Designing a minibinder against a Paenibacillus N-acetyltransferase domain-containing protein

How does a small protein hold on to a surface where leucines and aromatic rings lie among glycines and charged side chains? Burying nonpolar groups is favorable, but each polar group taken out of water needs a new partner. This is the problem posed by a site on an N-acetyltransferase domain-containing protein from Paenibacillus.

The target sequence, possibly one domain of the protein, is: MNYEIRTASTDELGLVHQTMMLAFEEYRGRLHPPSGALSEDTETIRSKISEHGGGALLVWSGEKPVGSAQYSFRDSFLYVGRLSVIPEARGGGLGKAIMKHFEKLAAQLRYSEIRLGVRLSLQDNIRFYRKLGYEVVDEHEYPERTDGWYIMSKQVEGGQA

The starting binder, 63 residues long, is: MITYKEARKIVEKIRKKEYPNAKLFFEGPIIEDGYVYWGFFLVYREGKKIKEKKIIIKSKLPN

A model of the two together, with the target as the first chain:
């Protein structure tokens, strides 16, 4: 019912990984090529943050983590990935709430744009981001030609209220 | 406001001057009460012991 979204600390990255695995399990055996999320561990997440800059969010229902997401600092935009809501917490608008949180975070940190990648085969996800005001700005294909992904983008109006 | 990139440059200057053999790790930002905290660790070896030095660059967020 009431959820809290906040920055994950280094000690909480195991929970970020756990919620990602629970959320992405539905894609096991269904994506070709497979999702890289399912082969990552907590140390992969820590290394990305440490070496390249970024962070993670957790979504809490009381003391239970029910969602997470990861982000990277790029020159002019915040790159968001691994948006995760565990199955039993879906349908309550948490994905939207996480993306709205990122829009506030980007504005606070003076990034003018958010970008993310979405598999072409996951049309529900593309529709989800379009409803939130994201637009396709680039397209890529996996070498196997069994799938591809869009880069979707939304401008963030820092300082315009 | 000090950006991530600027904070990392400050810490890298400290590393190069005072801990030249340390490895630099970033822990992600913490945002509280109108401030961002850019937390870093310098990790280095002294003999058989692993040691670390925590450095936090604190910056006020814009209004």
């Amino acid at each position: 019912m009431n959820y809290e979204i906040r920055t994950a600390s280094t000690d909480e990255l195991g929970l970020v990984h756990q919620t990602m695995m629970l959320a992405f399990e539905e894609y096991r055996g269904r994506l070709h090529p497979p999702s890289g999320a399912l082969s990552e561990d907590t140390e992969t997440i820590r290394s990305k943050i440490s070496e390249h800059g970024g962070g993670a969010l957790l979504v809490w229902s009381g003391e239970k983590p029910v969602g997470s997401a990861q982000y990277s600092f790029r020159d002019s935009f915040l790159y968001v990935g691994r948006l995760s809501v565990i199955p039993e917490a879906r349908g309550g608008g948490l994905g939207k709430a996480i993306m709205k949180h990122f829009e506030k975070l980007a504005a606070q940190l003076r990034y003018s744009e958010i970008r993310l990648g979405v598999r072409l085969s996951l049309q529900d996800n593309i529709r989800f981001y379009r409803k939130l005001g994201y637009e396709v700005v680039d397209e890529h294909e996996y070498p196997e030609r069994t799938d591809g992904w869009y880069i979707m983008s939304k401008q963030v109006e820092g300082g315009q209220a | 406001m000090i950006t991530y990139k600027e904070a990392r440059k400050i810490v890298e200057k400290i590393r190069k001057k005072e801990y030249p053999n340390a490895k630099l790790f970033f822990e992600g930002p913490i945002i509280e009460d109108g401030y961002v905290y850019w937390g870093f660790f310098l990790v280095y070896r002294e003999g058989k012991k692993i040691k670390e030095k925590k450095i936090i660059i604190k910056s006020k967020l814009p209004n």

Nothing here is measured: a model predicts every structure, and its score for the interface decides every outcome. Each variant is compared with the parent sequence, the best design up to that point. Residues belong to the binder unless marked as the target's.

Glu27Thr leaves the score about where it was and is not kept. On the first strand, glutamate and threonine alike only graze target Thr10 and Ile49, so there seems to be little to gain or lose.

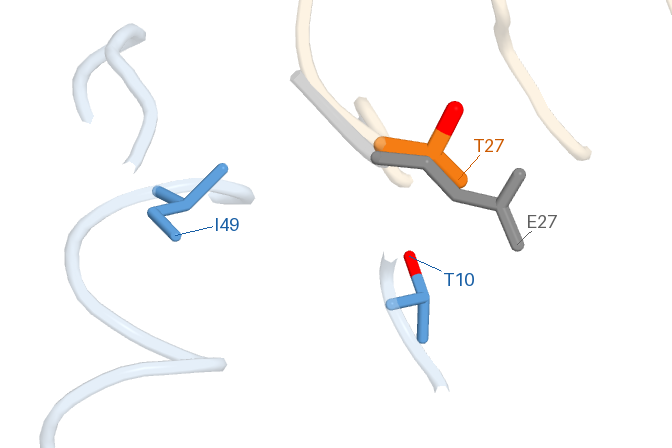
Glu27Thr beside target Thr10 and Ile49, with the old side chain gray, the new one orange and target residues blue. The close-ups each come from a single predicted structure, whose polar contacts are dashed; the description keeps to bonds found in a majority of the models.

Phe41Glu is superior by the score and enters the parent sequence. The phenylalanine, on the second strand, has no lasting contact with the target, whereas glutamate forms a salt bridge with target Arg46. That charge pair plausibly explains the gain, though Tyr4 also picks up a contact with target His52.

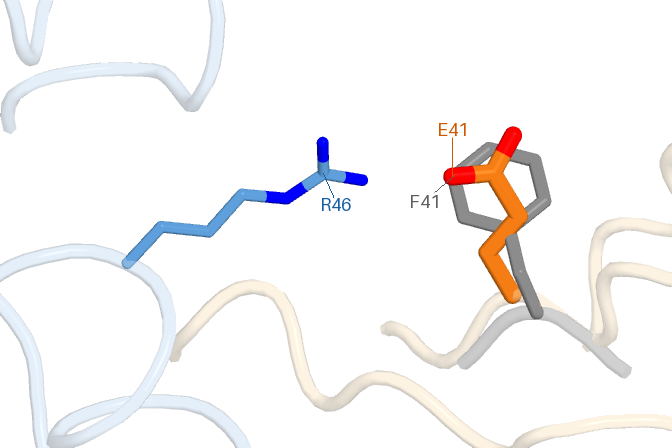
Phe41Glu with target Arg46.

Tyr4Ser/Arg8Asn/Pro29Ser is far inferior by the score. In the parent sequence, Tyr4 on the helix lies against target His52, Gly53 and Phe73, Arg8 hydrogen-bonds to the backbone of target Ser50, and Pro29 rests on target Tyr71 and Phe73. The variant cannot be placed reliably. Lost nonpolar surface is a likely cause, but no single edit can be blamed.

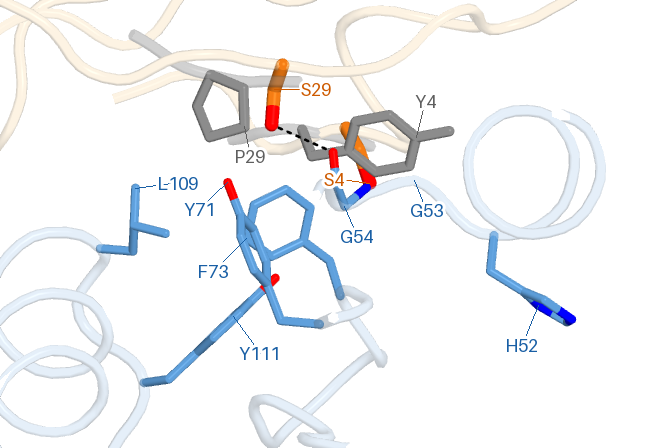
Tyr4Ser and Pro29Ser with target His52, Gly53, Tyr71 and Phe73.

By the score, Tyr4Phe/Leu24Ile/Phe25Tyr is inferior. Phe4 preserves the ring's packing but lacks the hydroxyl for a hydrogen bond to the backbone of target Gly53. Position 24 loses its backbone hydrogen bond to target Ser50, and the ring at 25 moves from that serine to target Arg46. Any of these changes could contribute.

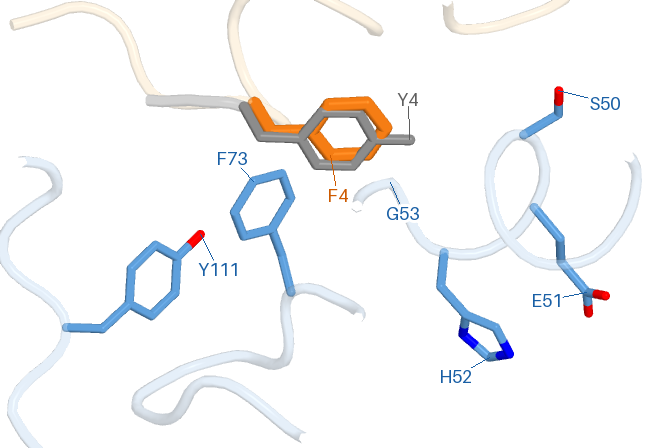
Tyr4Phe near target His52, Gly53 and Phe73.

Met1Val/Tyr4Val/Ile31Pro proves far inferior and yields no trustworthy pose. Beforehand, Met1 touches target Leu109 and Arg110, Tyr4 covers target Gly53 and Phe73, and Ile31 meets target Gln108 and Leu109. The valines may be too short, and proline, lacking an amide hydrogen, may disrupt the strand.

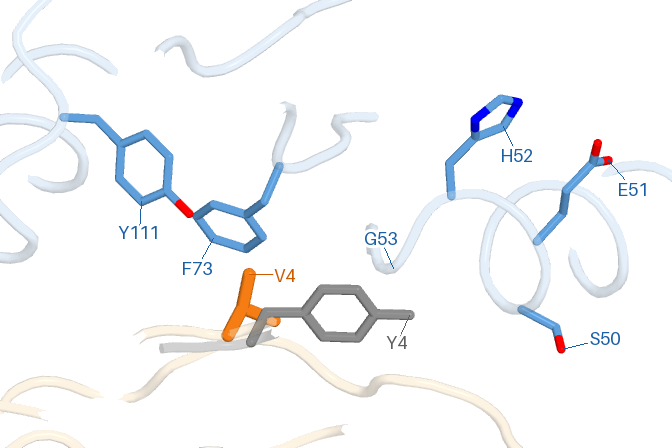
Tyr4Val with target His52, Gly53 and Phe73.

Met1Phe/Phe25Ala/Pro62Leu scores as superior, and all three edits are carried forward. Phe1 takes over methionine's contacts with target Leu109 and Arg110, Ala25 only brushes target Ser50, and Leu62 gives up proline's contact with target Arg110. The hydrogen bond from Phe26 to target Ser50 now joins backbone to backbone, while that from Arg8 disappears. A better seated strand might account for the gain, but the contacts do not settle it.

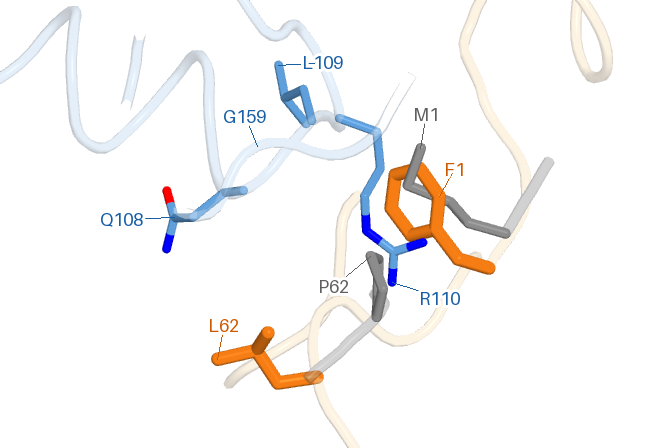
Met1Phe and Pro62Leu with target Gln108, Leu109 and Arg110.

With Phe1Met/Tyr4Glu/Pro29Ser, the design is far inferior by the score. The binder adopts a different pose, in which position 1 leaves target Leu109 and Arg110, and positions 4 and 29 leave target Phe73. Glutamate and serine are presumably poor substitutes for nonpolar rings against an aromatic surface.

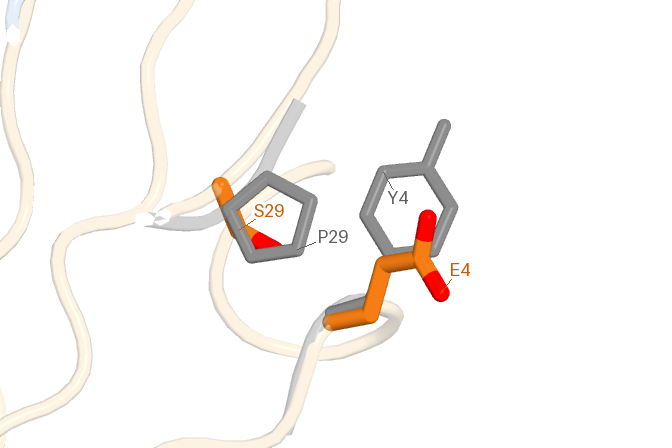
Tyr4Glu and Pro29Ser, with the old binder laid onto the new pose.

Phe1Leu/Arg8Ile/Val36Ile comes out inferior. Leu1 and Ile36 both stay on target Leu109, and position 8 loses only a glancing approach to target Ser50 and Glu51. Elsewhere Pro29 leaves target Phe73, while new contacts include a salt bridge from Lys5 to target Asp75. This mixture offers no clear explanation.

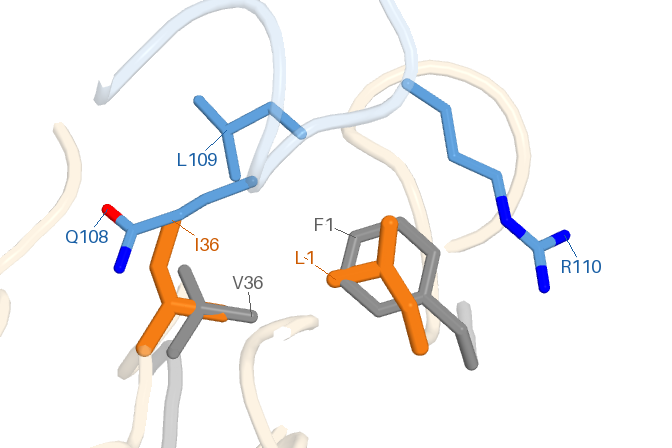
Phe1Leu and Val36Ile beside target Gln108, Leu109 and Arg110.

Tyr4Phe alone scores about level with the parent sequence, which stays as it is. Either ring lies on target Gly53 and Phe73, and the tyrosine makes no hydrogen bond to the target in this background. The ring thus appears to matter more than the hydroxyl, perhaps because glycine leaves room for a flat group to approach the backbone.

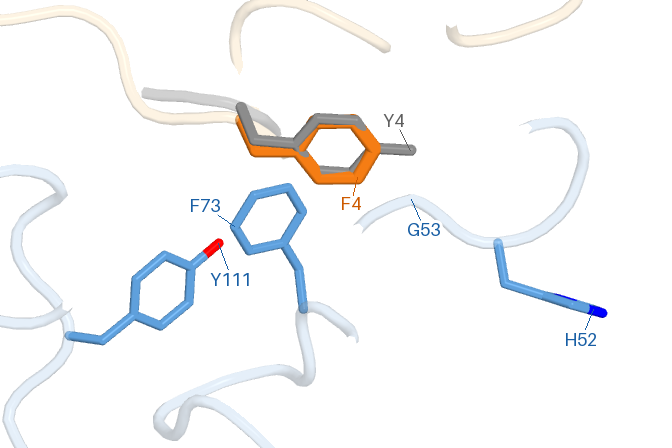
Tyr4Phe with target His52, Gly53, Phe73 and Tyr111.

Glu27Ile makes no appreciable difference to the score and is set aside. Contact with target Thr10 loosens and Pro29 leaves target Phe73, while Tyr4, Lys5 and Arg8 gain polar contacts. Together with the threonine result, this suggests that position 27 does not need its charge.

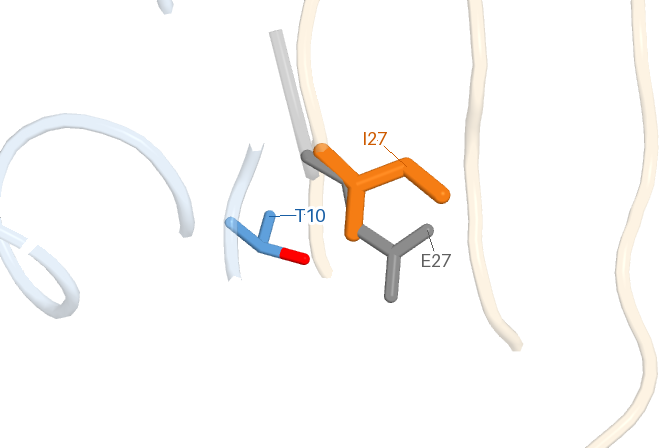
Glu27Ile next to target Thr10.

The score rates Phe26Leu far inferior. Phe26 nestles against target Ser50, Gly53, Gly54 and Phe73, with its backbone hydrogen-bonded to that of the serine. With leucine, no dependable pose emerges. Because the edit stands alone, the loss belongs to this position: hydrophobicity is apparently insufficient without the reach and flat face of the ring.

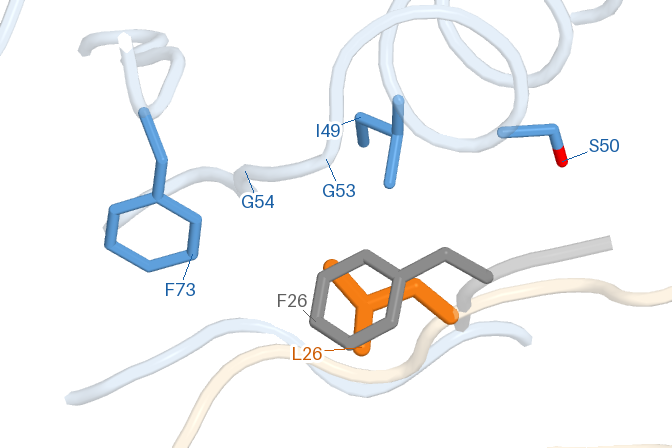
Phe26Leu among target Ile49, Ser50, Gly53, Gly54 and Phe73.

Phe1Met/Gly28Arg/Pro29Lys is inferior by a wide margin, and its placement is uncertain. In the parent sequence, Phe1 meets target Leu109 and Arg110, Gly28 skims target Ile49 and Gly54, and Pro29 touches target Phe73. Two long, charged side chains probably fit badly where the strand runs so close to the target.

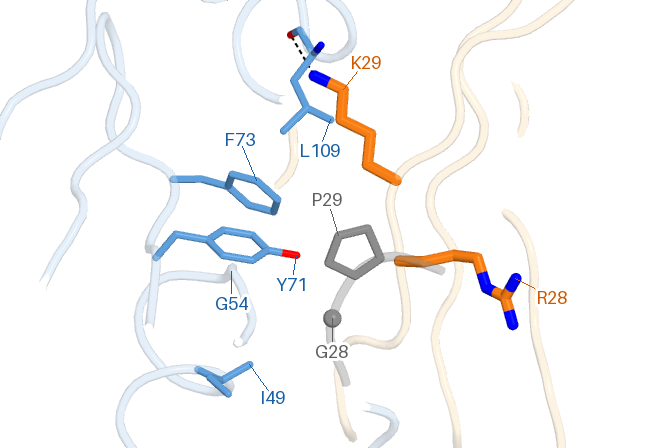
Pro29Lys and Gly28Arg with target Ile49, Gly54, Tyr71 and Phe73.

Phe1Met/Ile31Phe/Trp38Tyr is superior by the score and becomes the parent sequence. Where Ile31 hardly reaches the target, Phe31 presses against target Thr7, Leu105 and Leu109. Met1 retains the packing at its position and adds a backbone hydrogen bond to target Arg110, and Lys5 pairs with target Asp75. Tyr38 largely surrenders tryptophan's contacts with target Phe73 and Leu109. Fuller coverage of the leucines may outweigh that loss, although the edits are not tested separately.

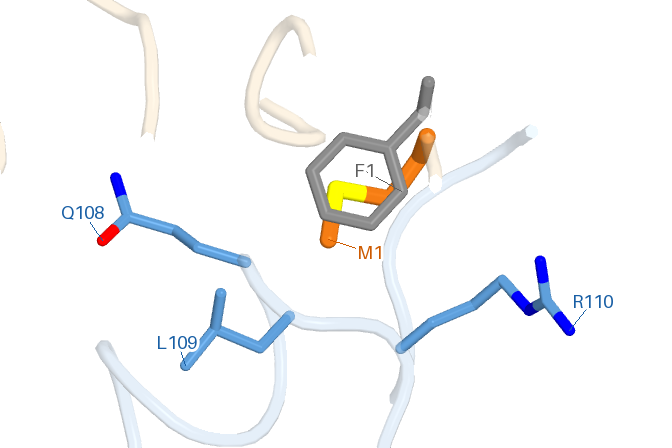
Phe1Met with target Gln108, Leu109 and Arg110.

Gly28Ser/Phe31Pro/Leu62Lys ranks as far inferior, with no convincing complex predicted. It removes the ring from target Leu105 and Leu109 and replaces Leu62, which by now lies against target Gln108 and Arg110. Lost packing, a distorted strand and crowding at position 28 are all possible causes.

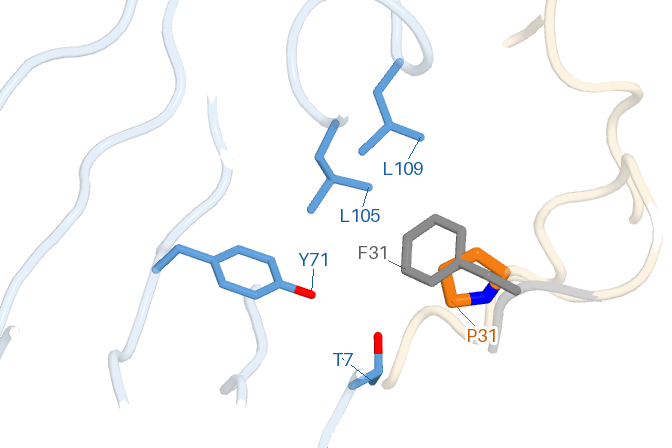
Phe31Pro with target Thr7, Tyr71, Leu105 and Leu109, the variant laid onto the earlier design's pose.

For Glu6Trp/Phe26Tyr/Phe31Leu, the score is far inferior and the pose unresolved. The edits remove the glutamate that forms a salt bridge with target Arg110, add a hydroxyl to the ring beside target Ile49, Gly53 and Phe73, and shrink the side chain covering the target's leucines. The hydroxyl may lack room or a partner, but its share of the loss is unknown.

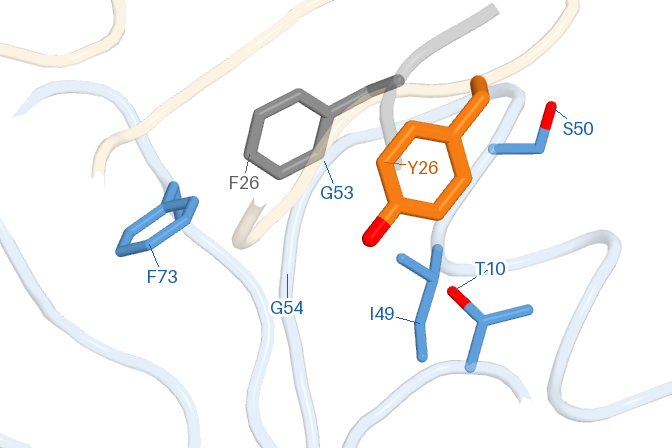
Phe26Tyr with target Ile49, Ser50, Gly53 and Phe73, the variant laid onto the earlier design's pose.

Tyr4Phe/Gly39Asp/Glu41Arg earns a superior score and is adopted. Phe4 sits on target His52, Gly53 and Phe73 as tyrosine does. Positions 39 and 41 have no persistent target contact before or after, so the earlier Glu41 salt bridge is already gone. Pro29 gains a contact with target Tyr71, but otherwise the contacts leave the improvement unexplained.

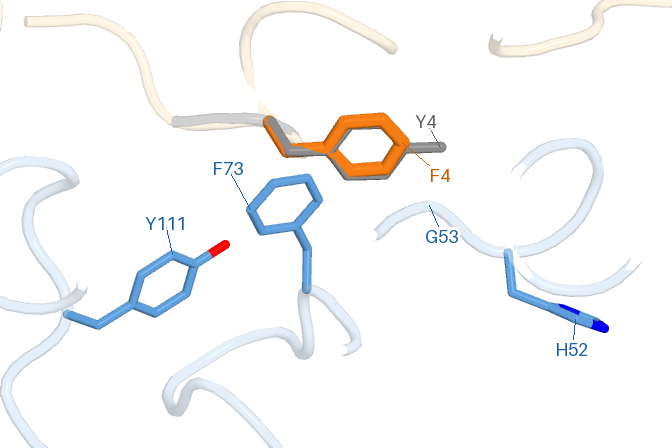
Tyr4Phe beside target His52, Gly53, Phe73 and Tyr111.

Met1Ile/Phe4Val/Leu61Ala is greatly inferior by the score and cannot be positioned with confidence. In the parent sequence, Met1 and Leu61 together cover target Gln108, Leu109 and Arg110, while Phe4 covers target His52, Gly53 and Phe73. Shorter side chains probably thin both patches at once.

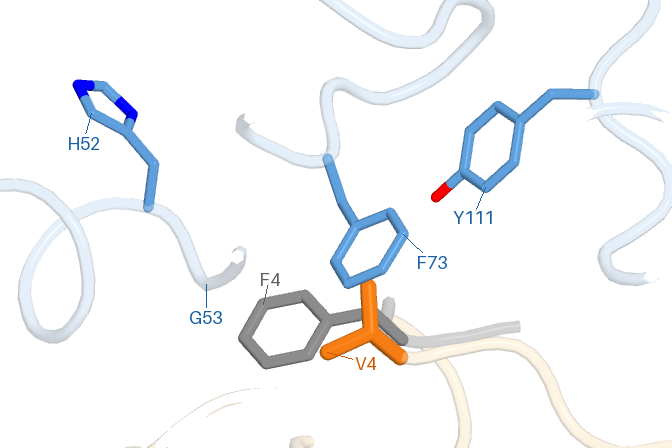
Phe4Val with target His52, Gly53, Phe73 and Tyr111.

Glu6Ile/Phe31Met/Leu61Lys scores as far inferior. Position 6 loses its salt bridge to target Arg110, Met31 keeps the target's leucines but trades target Thr7 for Gln108, and Lys61 retains target Gln108 but not Leu109. Contacts with target Thr10, Ile49 and Asp75 also vanish, so the drop may reflect several losses adding up.

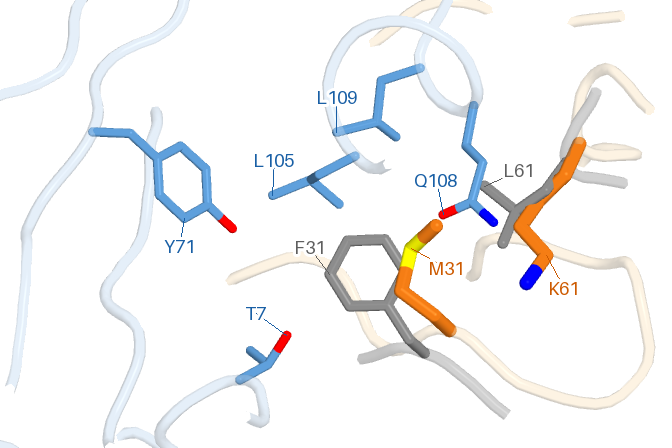
Phe31Met and Leu61Lys with target Thr7, Leu105, Gln108 and Leu109.

The best design overall comes from the Tyr4Phe/Gly39Asp/Glu41Arg variant and is far superior to the start by the score, with a confidently predicted interface. Relative to the start it carries Tyr4Phe/Phe25Ala/Ile31Phe/Trp38Tyr/Gly39Asp/Phe41Arg/Pro62Leu.

Its sequence is: MITFKEARKIVEKIRKKEYPNAKLAFEGPIFEDGYVYYDFRLVYREGKKIKEKKIIIKSKLLN

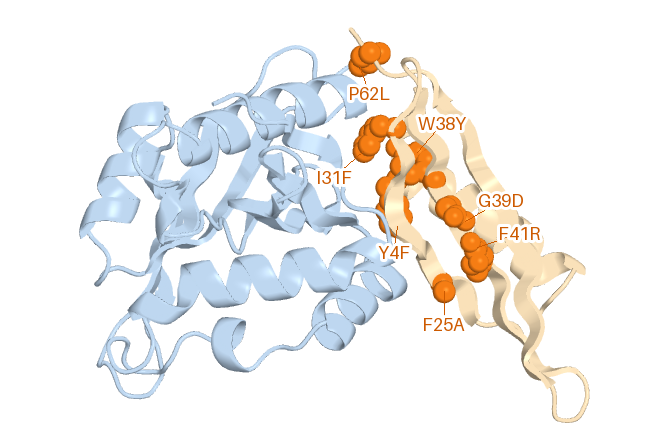
The whole final complex, with the target pale blue, the binder pale orange and side chains that differ from the start as orange spheres.

The predictions favor two aromatic rings around target Gly53 and Phe73: phenylalanine at 26, where the evidence is most direct, and phenylalanine or tyrosine at 4. Beside them they favor retaining Gly28 and Pro29, with the proline on target Tyr71 and Phe73. A second nonpolar group, comprising Met1, Phe31, Val36, Leu61 and Leu62, covers the region around target Leu105 and Leu109. Modelled salt bridges join Lys5 to target Asp75 and Glu6 to target Arg110, though neither is tested alone, while position 27 tolerates both substitutes tried.

The clearest thing to avoid is leucine at 26. Variants with combined edits also argue, less directly, against tyrosine at 26, nonaromatic residues at 4, polar or charged replacements at 28 and 29, proline at 31, and giving up Glu6, Phe31 or Leu61.